# Exploring a minibinder for a Carboxydocella UPF0102 protein

The target is the UPF0102 protein SAMN02745885_00201 from Carboxydocella.

Target sequence: MKKKELGNLGEEIAAQYLAQQGYKIIARNLKLKKGEVDILCKDSENNLVLVEVKTCSKFSPVPAIENITRVKKNRLRRLWQELTSIYNCDNGYIMAIAIYYEGHETNIMAYILD

Starting minibinder sequence: MSKKLEKLLKETADYIIANGIKGRFFLYYLKADGTVTSYSFDASDLTPEEIREEFDKFLELVDQ

A model of the two together, with the target as the first chain:
Amino acid sequence: MKKKELGNLGEEIAAQYLAQQGYKIIARNLKLKKGEVDILCKDSENNLVLVEVKTCSKFSPVPAIENITRVKKNRLRRLWQELTSIYNCDNGYIMAIAIYYEGHETNIMAYILD
Amino acid sequence: MSKKLEKLLKETADYIIANGIKGRFFLYYLKADGTVTSYSFDASDLTPEEIREEFDKFLELVDQ
């Protein structure tokens, strides 16, 4: 599977997982001035949630969560600032979702960034 | 898939501990036969050994 196809599959898996957990998807691949948001959603308490998704290759020696944390937190915080300005809302959080997909089996690790 | 998952979980736990990552983790595993295992824990007040125990518990749930 090509890298682009694996990333698209991972984002779809993350969106389906979020929907199953009661999140309401607002936008996917949302382009902002400071960058792109993989998934924007709201939780059951109407909090705004910025979601970063990383899909790990089955041949990668680096854990999926390490790949997410290698993304600069300052970039994510700047995207969050832009989002709260646009939506006039400061209630919410940033979620990181790491996906490992192999042989029709899926491991999802999600965590809330501080 | 058990050995690969075990290695991934151990590496993830080691990374979390080494980098002091805290907060709530959500772990989810979908098997090829459609079986789903879901687990969550808050790492904020756990020792490194307790964090490893949480990942081991998830692995045990998947293997059952």
């Amino acid at each position: 599977m090509k890298k682009k196809e694996l990333g698209n599959l991972g984002e779809e898996i993350a969106a389906q997982y979020l929907a199953q957990q009661g999140y309401k998807i607002i936008a996917r691949n949302l382009k902002l001035k400071k960058g792109e948001v993989d998934i924007l959603c709201k939780d059951s308490e109407n909090n705004l949630v910025l979601v970063e998704v990383k899909t790990c290759s089955k041949f990668s020696p680096v854990p999926a969560i390490e790949n997410i944390t290698r993304v600069k937190k300052n970039r994510l915080r700047r995207l969050w600032q832009e989002l709260t300005s646009i939506y006039n809302c400061d209630n919410g959080y940033i979620m990181a979702i790491a996906i490992y997909y192999e042989g029709h089996e899926t491991n999802i690790m999600a965590y809330i960034l501080d | 898939m058990s050995k690969k998952l075990e290695k991934l979980l151990k590496e993830t736990a080691d990374y979390i501990i080494a980098n002091g990552i805290k907060g709530r983790f959500f772990l989810y595993y979908l098997k090829a036969d459609g079986t789903v295992t879901s687990y969550s824990f808050d790492a904020s007040d756990l020792t490194p050994e307790e964090i490893r125990e949480e990942f081991d518990k998830f692995l045990e749930l998947v293997d059952q």

All structures here are predictions, and every effect on binding is computed from them rather than measured.

## 1. What does V36W do to the starting design?

The predicted effect is strongly negative. Binder V36, in the second strand, has no consistent contact with the target, and with tryptophan there the binder cannot be placed reliably. The bulky ring may disturb the binder's own structure, but no lost contact explains the result. The starting design remains the running best.

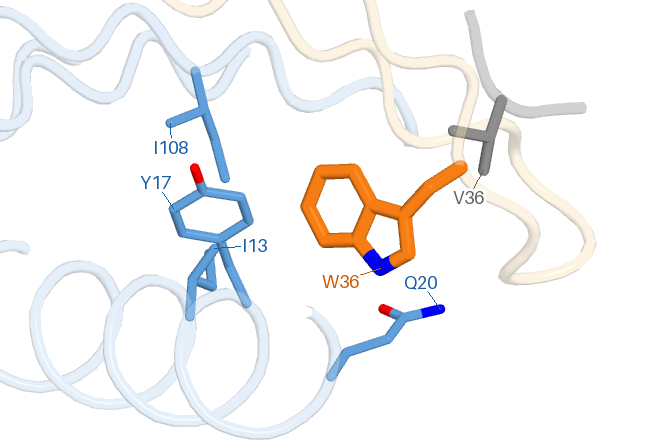
V36W is shown with target I13, Y17, Q20 and I108, with the old side chain in gray, the new one in orange and target residues in blue. The close-ups each come from a single predicted structure, whose polar contacts are dashed; the description keeps to bonds found in a majority of the models.

## 2. How do F26V and Y28I fare together?

Computed binding goes down sharply, and both replacements are dropped. These positions lie in the binder's first strand, where F26 forms a backbone hydrogen bond with target A110 and rests against A110 and I112. Binder Y28 pairs with the backbone of target I108 and touches Y17 and I108. The variant has no dependable bound arrangement, perhaps because smaller side chains cannot cover the surface the rings did.

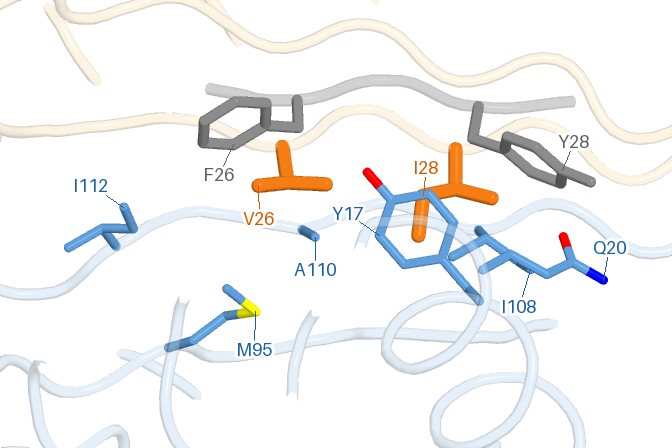
F26V and Y28I appear with target Y17, I108, A110 and I112.

## 3. What happens with L8M and Y29L?

This pair comes out behind in the prediction and is set aside. Binder L8, in the first helix, lies against target Y100 and M109. In the first strand, binder Y29 hydrogen bonds to target E105 and contacts E105, T106 and N107. Leucine has no hydroxyl to offer E105, but the new complex is uncertain, and either replacement could be responsible.

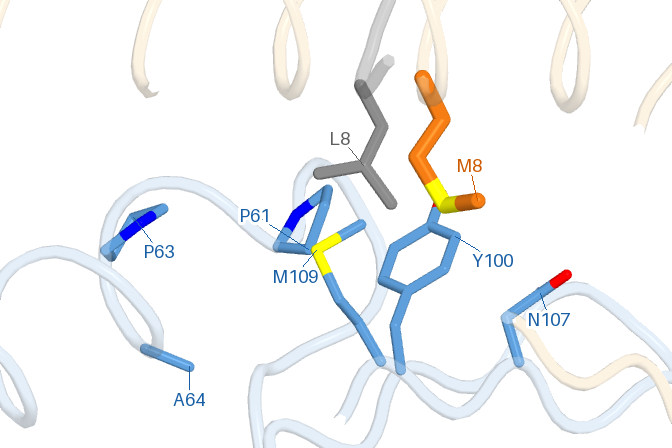
L8M is drawn among target P61, Y100, N107 and M109.

## 4. What is the effect of F26M?

It is predicted to impair binding, so phenylalanine stays. Methionine is still hydrophobic, but it puts a flexible chain where a rigid ring met target A110 and I112. Shape may therefore matter here, although the variant's placement is too uncertain to show new contacts.

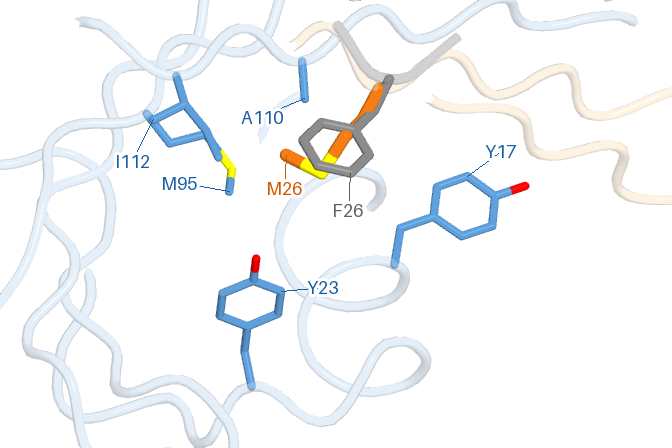
F26M is pictured with target Y17, Y23, M95, A110 and I112.

## 5. Where do Y15L and K22I lead?

They land far behind the running best in the prediction. Binder Y15, in the first helix, touches target I65, E66 and T69 and hydrogen bonds to T69, while binder K22, in a loop, only grazes target Y111. Both replacements remove polar groups, but with no trustworthy model of the new complex, the cause stays open. Neither is kept.

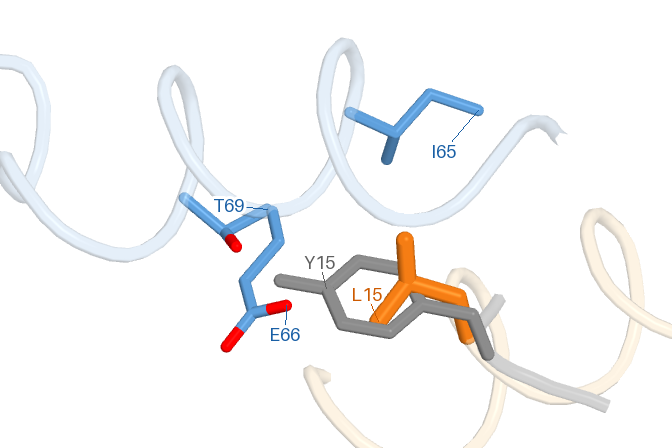
Y15L is shown beside target I65, E66 and T69.

## 6. How does the design respond to Y28Q?

Computed binding goes down, and the starting design stands. Glutamine can form hydrogen bonds, but it lacks the broad aromatic face that binder Y28 offers target Y17 and I108. Losing that face is a plausible cause, though the variant yields no reliable complex to check.

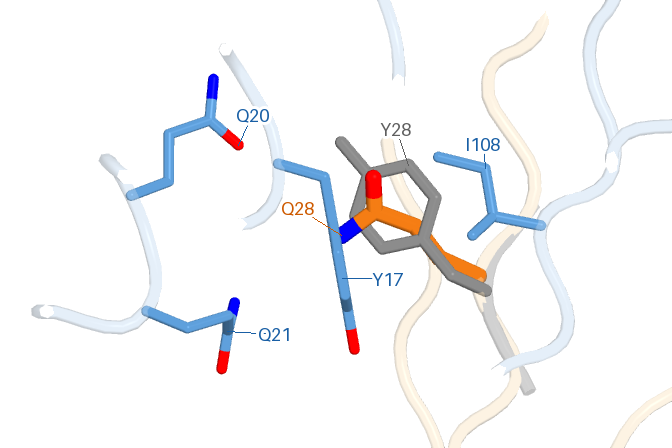
Y28Q appears with target Y17, Q20, Q21 and I108.

## 7. What does T12Q change?

The predicted effect is strongly positive, and this design becomes the running best. Binder T12, in the first helix, touches target I65 and M109. Glutamine gives up I65, keeps M109 and adds a hydrogen bond to target N107. Its longer side chain probably lets the amide reach a polar partner that threonine cannot.

Elsewhere, binder A32 now meets target E105 and hydrogen bonds to it through its own backbone. Binder F25 loses touch with target I65, and binder F26 with target I112, suggesting that the interface settles a little differently.

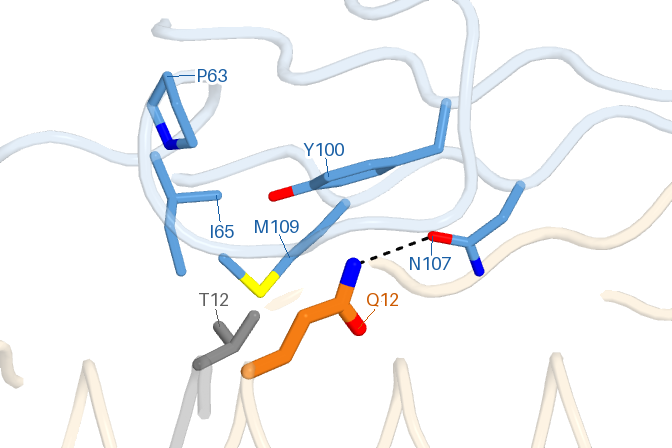
T12Q is drawn with target I65, Y100, N107 and M109.

## 8. What comes of adding Y15A and I21M?

Together they are predicted to improve binding, and both join T12Q in the running best. Binder Y15 enters this round touching target I65 and E66, and alanine retains only I65. In the following loop, binder I21 contacts target Y111, whereas methionine reaches both Y111 and I65. Binder L8 also loses a contact with target F59.

Removing the large ring may leave room for methionine to lie across this hydrophobic patch, but neither replacement is tested alone, so the credit belongs to the pair.

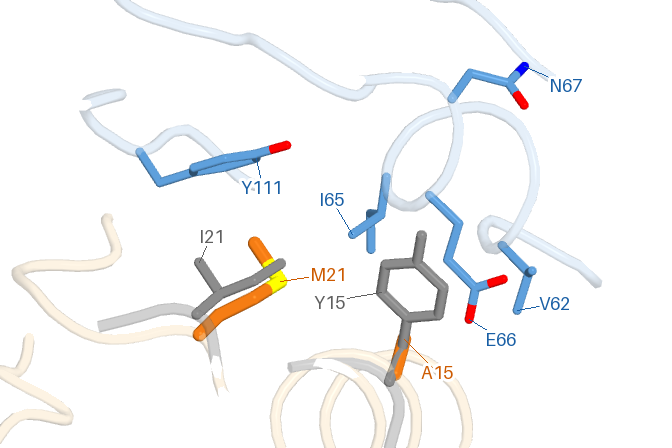
Y15A and I21M are shown with target V62, I65, E66 and Y111.

## 9. How does F26L combined with L30I compare?

It comes out far behind in the prediction and is discarded. Binder L26 keeps phenylalanine's backbone bond and contact with target A110. Further along the strand, binder I30 keeps leucine's backbone bond to target T106 and also presses against that residue.

Binder K22, R24 and F55 gain interactions with target Y111, I112 and M109, respectively, while binder A32 loses its hold on target E105. That loss may matter, but this round alone cannot separate the two replacements.

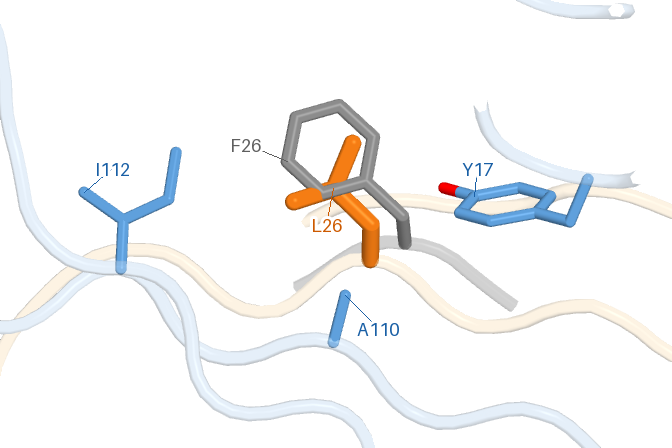
F26L is pictured beside target Y17, A110 and I112.

## 10. What about F26L alone?

Computed binding is essentially unchanged, and the running best keeps F26. Leucine preserves the interactions with target A110. The backbone bonds from binder K22 and R24 appear again, binder M1 reaches target E102, and binder A15 parts from target I65. Since leucine is tolerated here, the previous round's drop points to L30I, at least in combination with F26L.

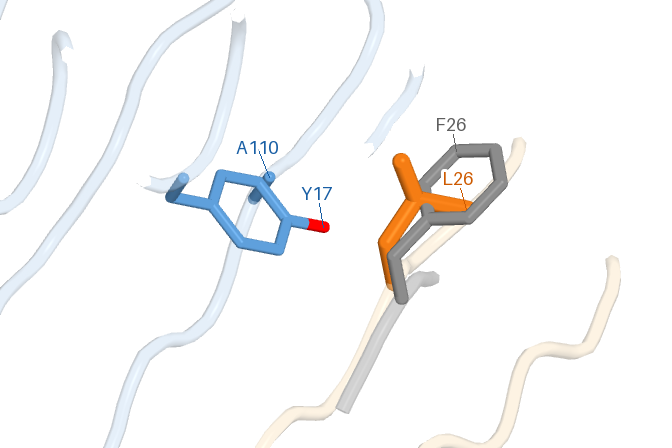
F26L appears with target Y17 and A110.

## 11. What difference does Y28W make?

The two designs come out about level in the prediction, so tyrosine stays. Binder W28 retains the contacts with target Y17 and I108 and the backbone bond to I108. It gives up tyrosine's hydrogen bond to target Q20 and picks up a contact with T106. Taken with Y28Q, this suggests that an aromatic face matters more here than a particular polar group.

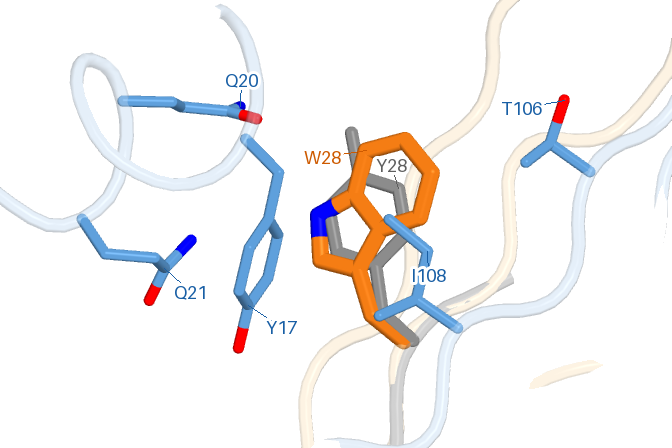
Y28W is drawn among target Y17, Q20, T106 and I108.

## 12. How does E11P play out?

The predicted effect is neutral, and the replacement is not carried forward. Proline often disrupts a helix, yet binder P11 meets target P61 just as glutamate does. New interactions, including binder L8 with target F59 and binder Q12 with target Y100, may offset losses such as the salt bridge between binder K4 and target E102.

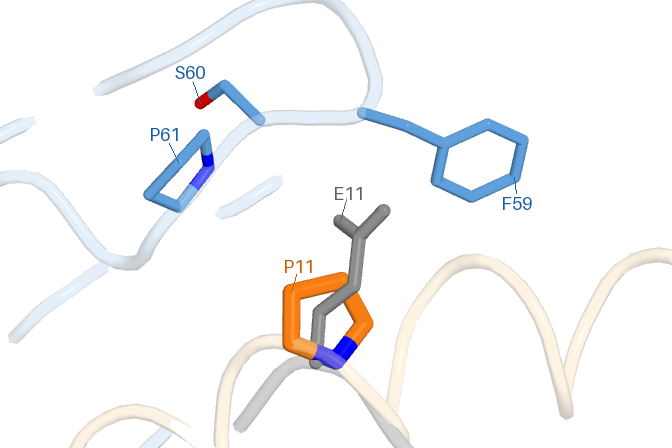
E11P is shown next to target F59, S60 and P61.

## 13. What happens with F26I?

Computed binding falls steeply, leaving the running best as it is. Binder I26 keeps the backbone bond to target A110 but no longer nestles against that residue, as phenylalanine and leucine do. Binder K22 and R24 gain the same backbone bonds seen with leucine.

Isoleucine branches right beside the backbone, which may give it an awkward shape for this spot. Unbranched methionine also fell behind, in the starting design, so the position seems to need a specific fit.

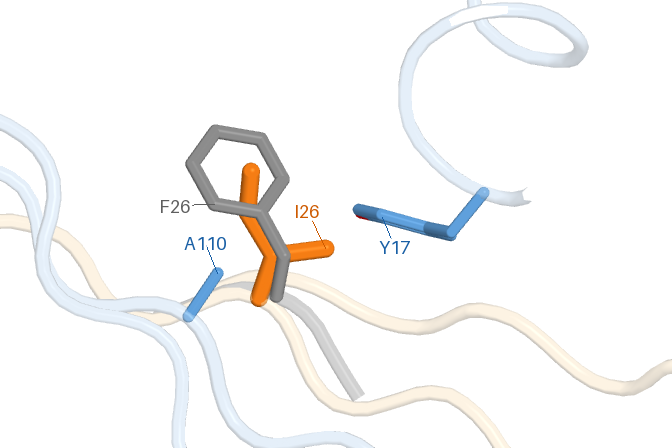
F26I is pictured with target Y17 and A110.

## 14. How do L30I and A32K fare as a pair?

They are predicted to impair binding severely, and neither is kept. Binder I30 again adds contact with target T106 while preserving the backbone bond. In the loop after the strand, binder K32 touches target H104 in place of alanine's contact and backbone hydrogen bond with E105. Lysine is not necessarily to blame, because the same E105 interactions vanish in round 9, with L30I present and alanine unchanged.

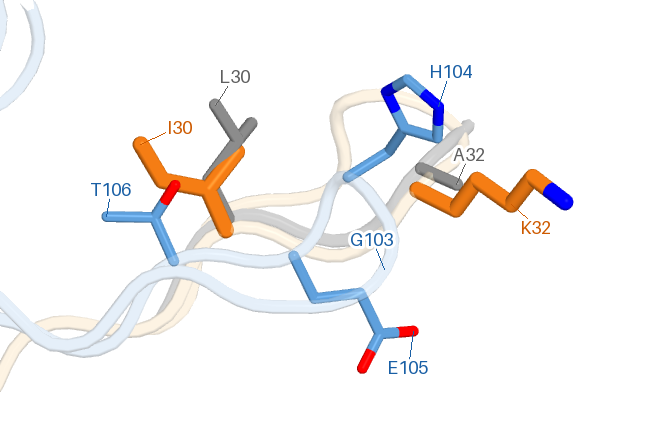
L30I and A32K appear with target G103, H104, E105 and T106.

## 15. What does F25V do alongside L30I?

The predicted effect is strongly negative, so the running best holds. Binder F25 lies against target M109 and Y111, a surface that valine is probably too small to span, and binder L30 pairs with the backbone of target T106. The variant cannot be positioned with confidence. Because the other designs containing L30I also fare badly, the cost of F25V itself is unknown.

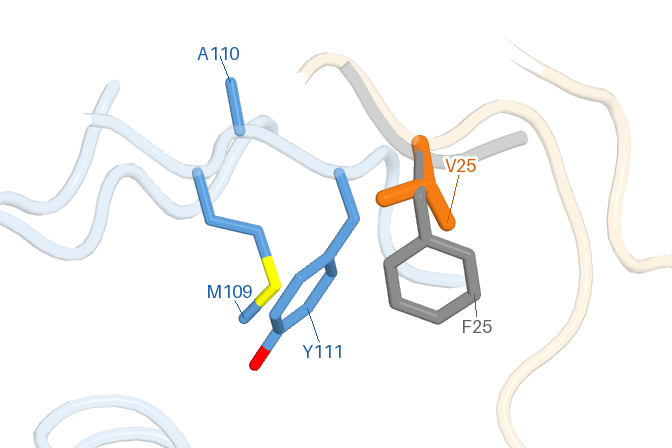
F25V is drawn beside target M109, A110 and Y111.

## 16. Where do Y29D and K31H leave the design?

It finishes far behind in the prediction, and the pair is dropped. Binder D29 still touches target E105, but loses tyrosine's hydrogen bond to it and the contacts with T106 and N107. It also brings a negative charge close to that glutamate, making repulsion a likely contributor.

Binder position 31 only brushes target H104 and E105, whether it holds lysine or histidine. Binder A32 shifts from target E105 to H104, and binder M21 gains a contact with target T69.

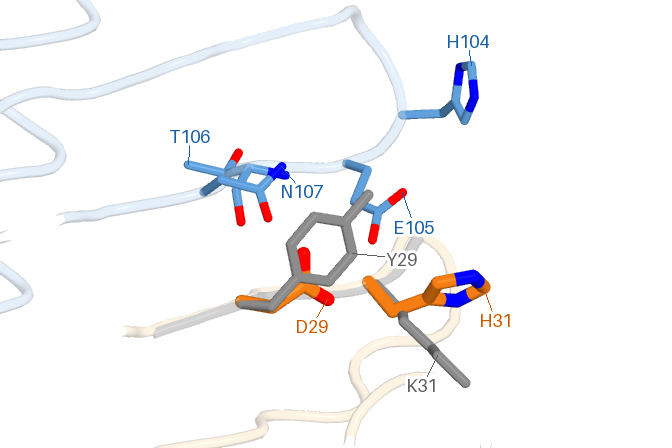
Y29D and K31H are shown with target H104, E105, T106 and N107.

## 17. What is the effect of L27F?

Computed binding goes down by a wide margin, so leucine stays. Either side chain at this first-strand position contacts target M109. With phenylalanine, however, binder A15 loses target I65 and binder A32 loses its interactions with target E105. The larger ring may act as a wedge, loosening contacts elsewhere.

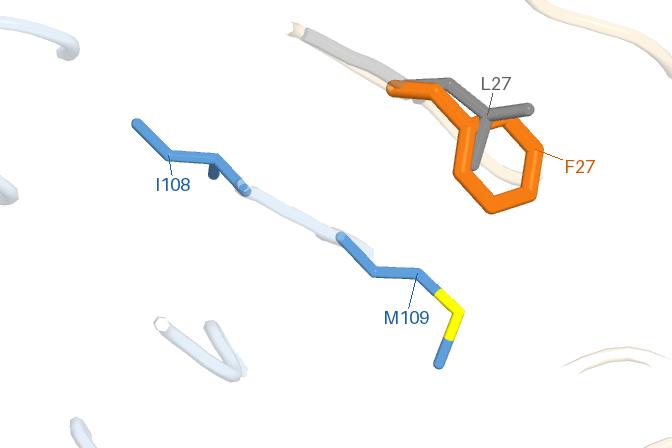
L27F is pictured with target I108 and M109.

## 18. How does the design respond to L9S?

This replacement is predicted to impair binding greatly and is not adopted. Binder L9, in the first helix, only skims target N107, and serine makes no lasting target contact. Yet binder K4 loses its salt bridge to target E102, and binder Q12 and A32 lose their hydrogen bonds to target N107 and E105. Leucine may support the binder's fold, holding those residues in position in a way that small, polar serine cannot.

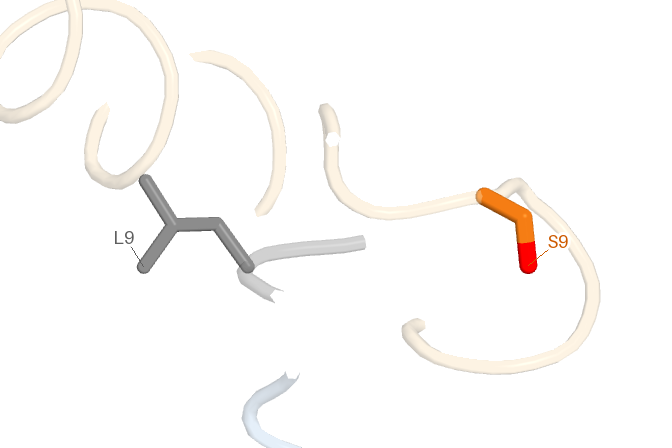
L9S is shown with the old binder overlaid on the new pose and no target residue near enough to draw.

## What does this target want from a binder?

The best design overall comes from round 8. It carries T12Q, Y15A and I21M, has a confidently modelled interface, and comes out far ahead of the start in the prediction.

Final sequence: MSKKLEKLLKEQADAIIANGMKGRFFLYYLKADGTVTSYSFDASDLTPEEIREEFDKFLELVDQ

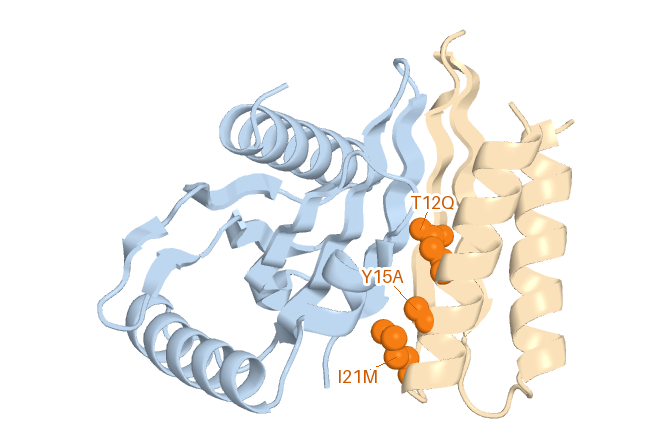
The whole final complex is shown with the target in pale blue, the binder in pale orange and the side chains from T12Q, Y15A and I21M as orange spheres.

The predictions favor a binder strand whose positions 26, 28 and 30 pair with the backbone of target A110, I108 and T106. Along that strand, they favor phenylalanine or leucine at 26, leucine over phenylalanine at 27, and tyrosine or tryptophan at 28 against target Y17 and I108. Binder F25, Y29, L30 and A32 are worth keeping, though they are only changed in pairs.

On the binder's helix, the clearest preference is for glutamine at 12, within hydrogen-bonding reach of target N107. A small residue at 15 together with methionine at 21 suits the patch formed by target I65 and Y111.

The predictions argue against isoleucine at binder positions 26 and 30, methionine at 26, serine in place of L9, and probably a negative charge beside target E105. Several large setbacks share the loss of the bond between binder A32 and target E105, so a replacement is best judged by what it does across the whole interface, including contacts far from its own.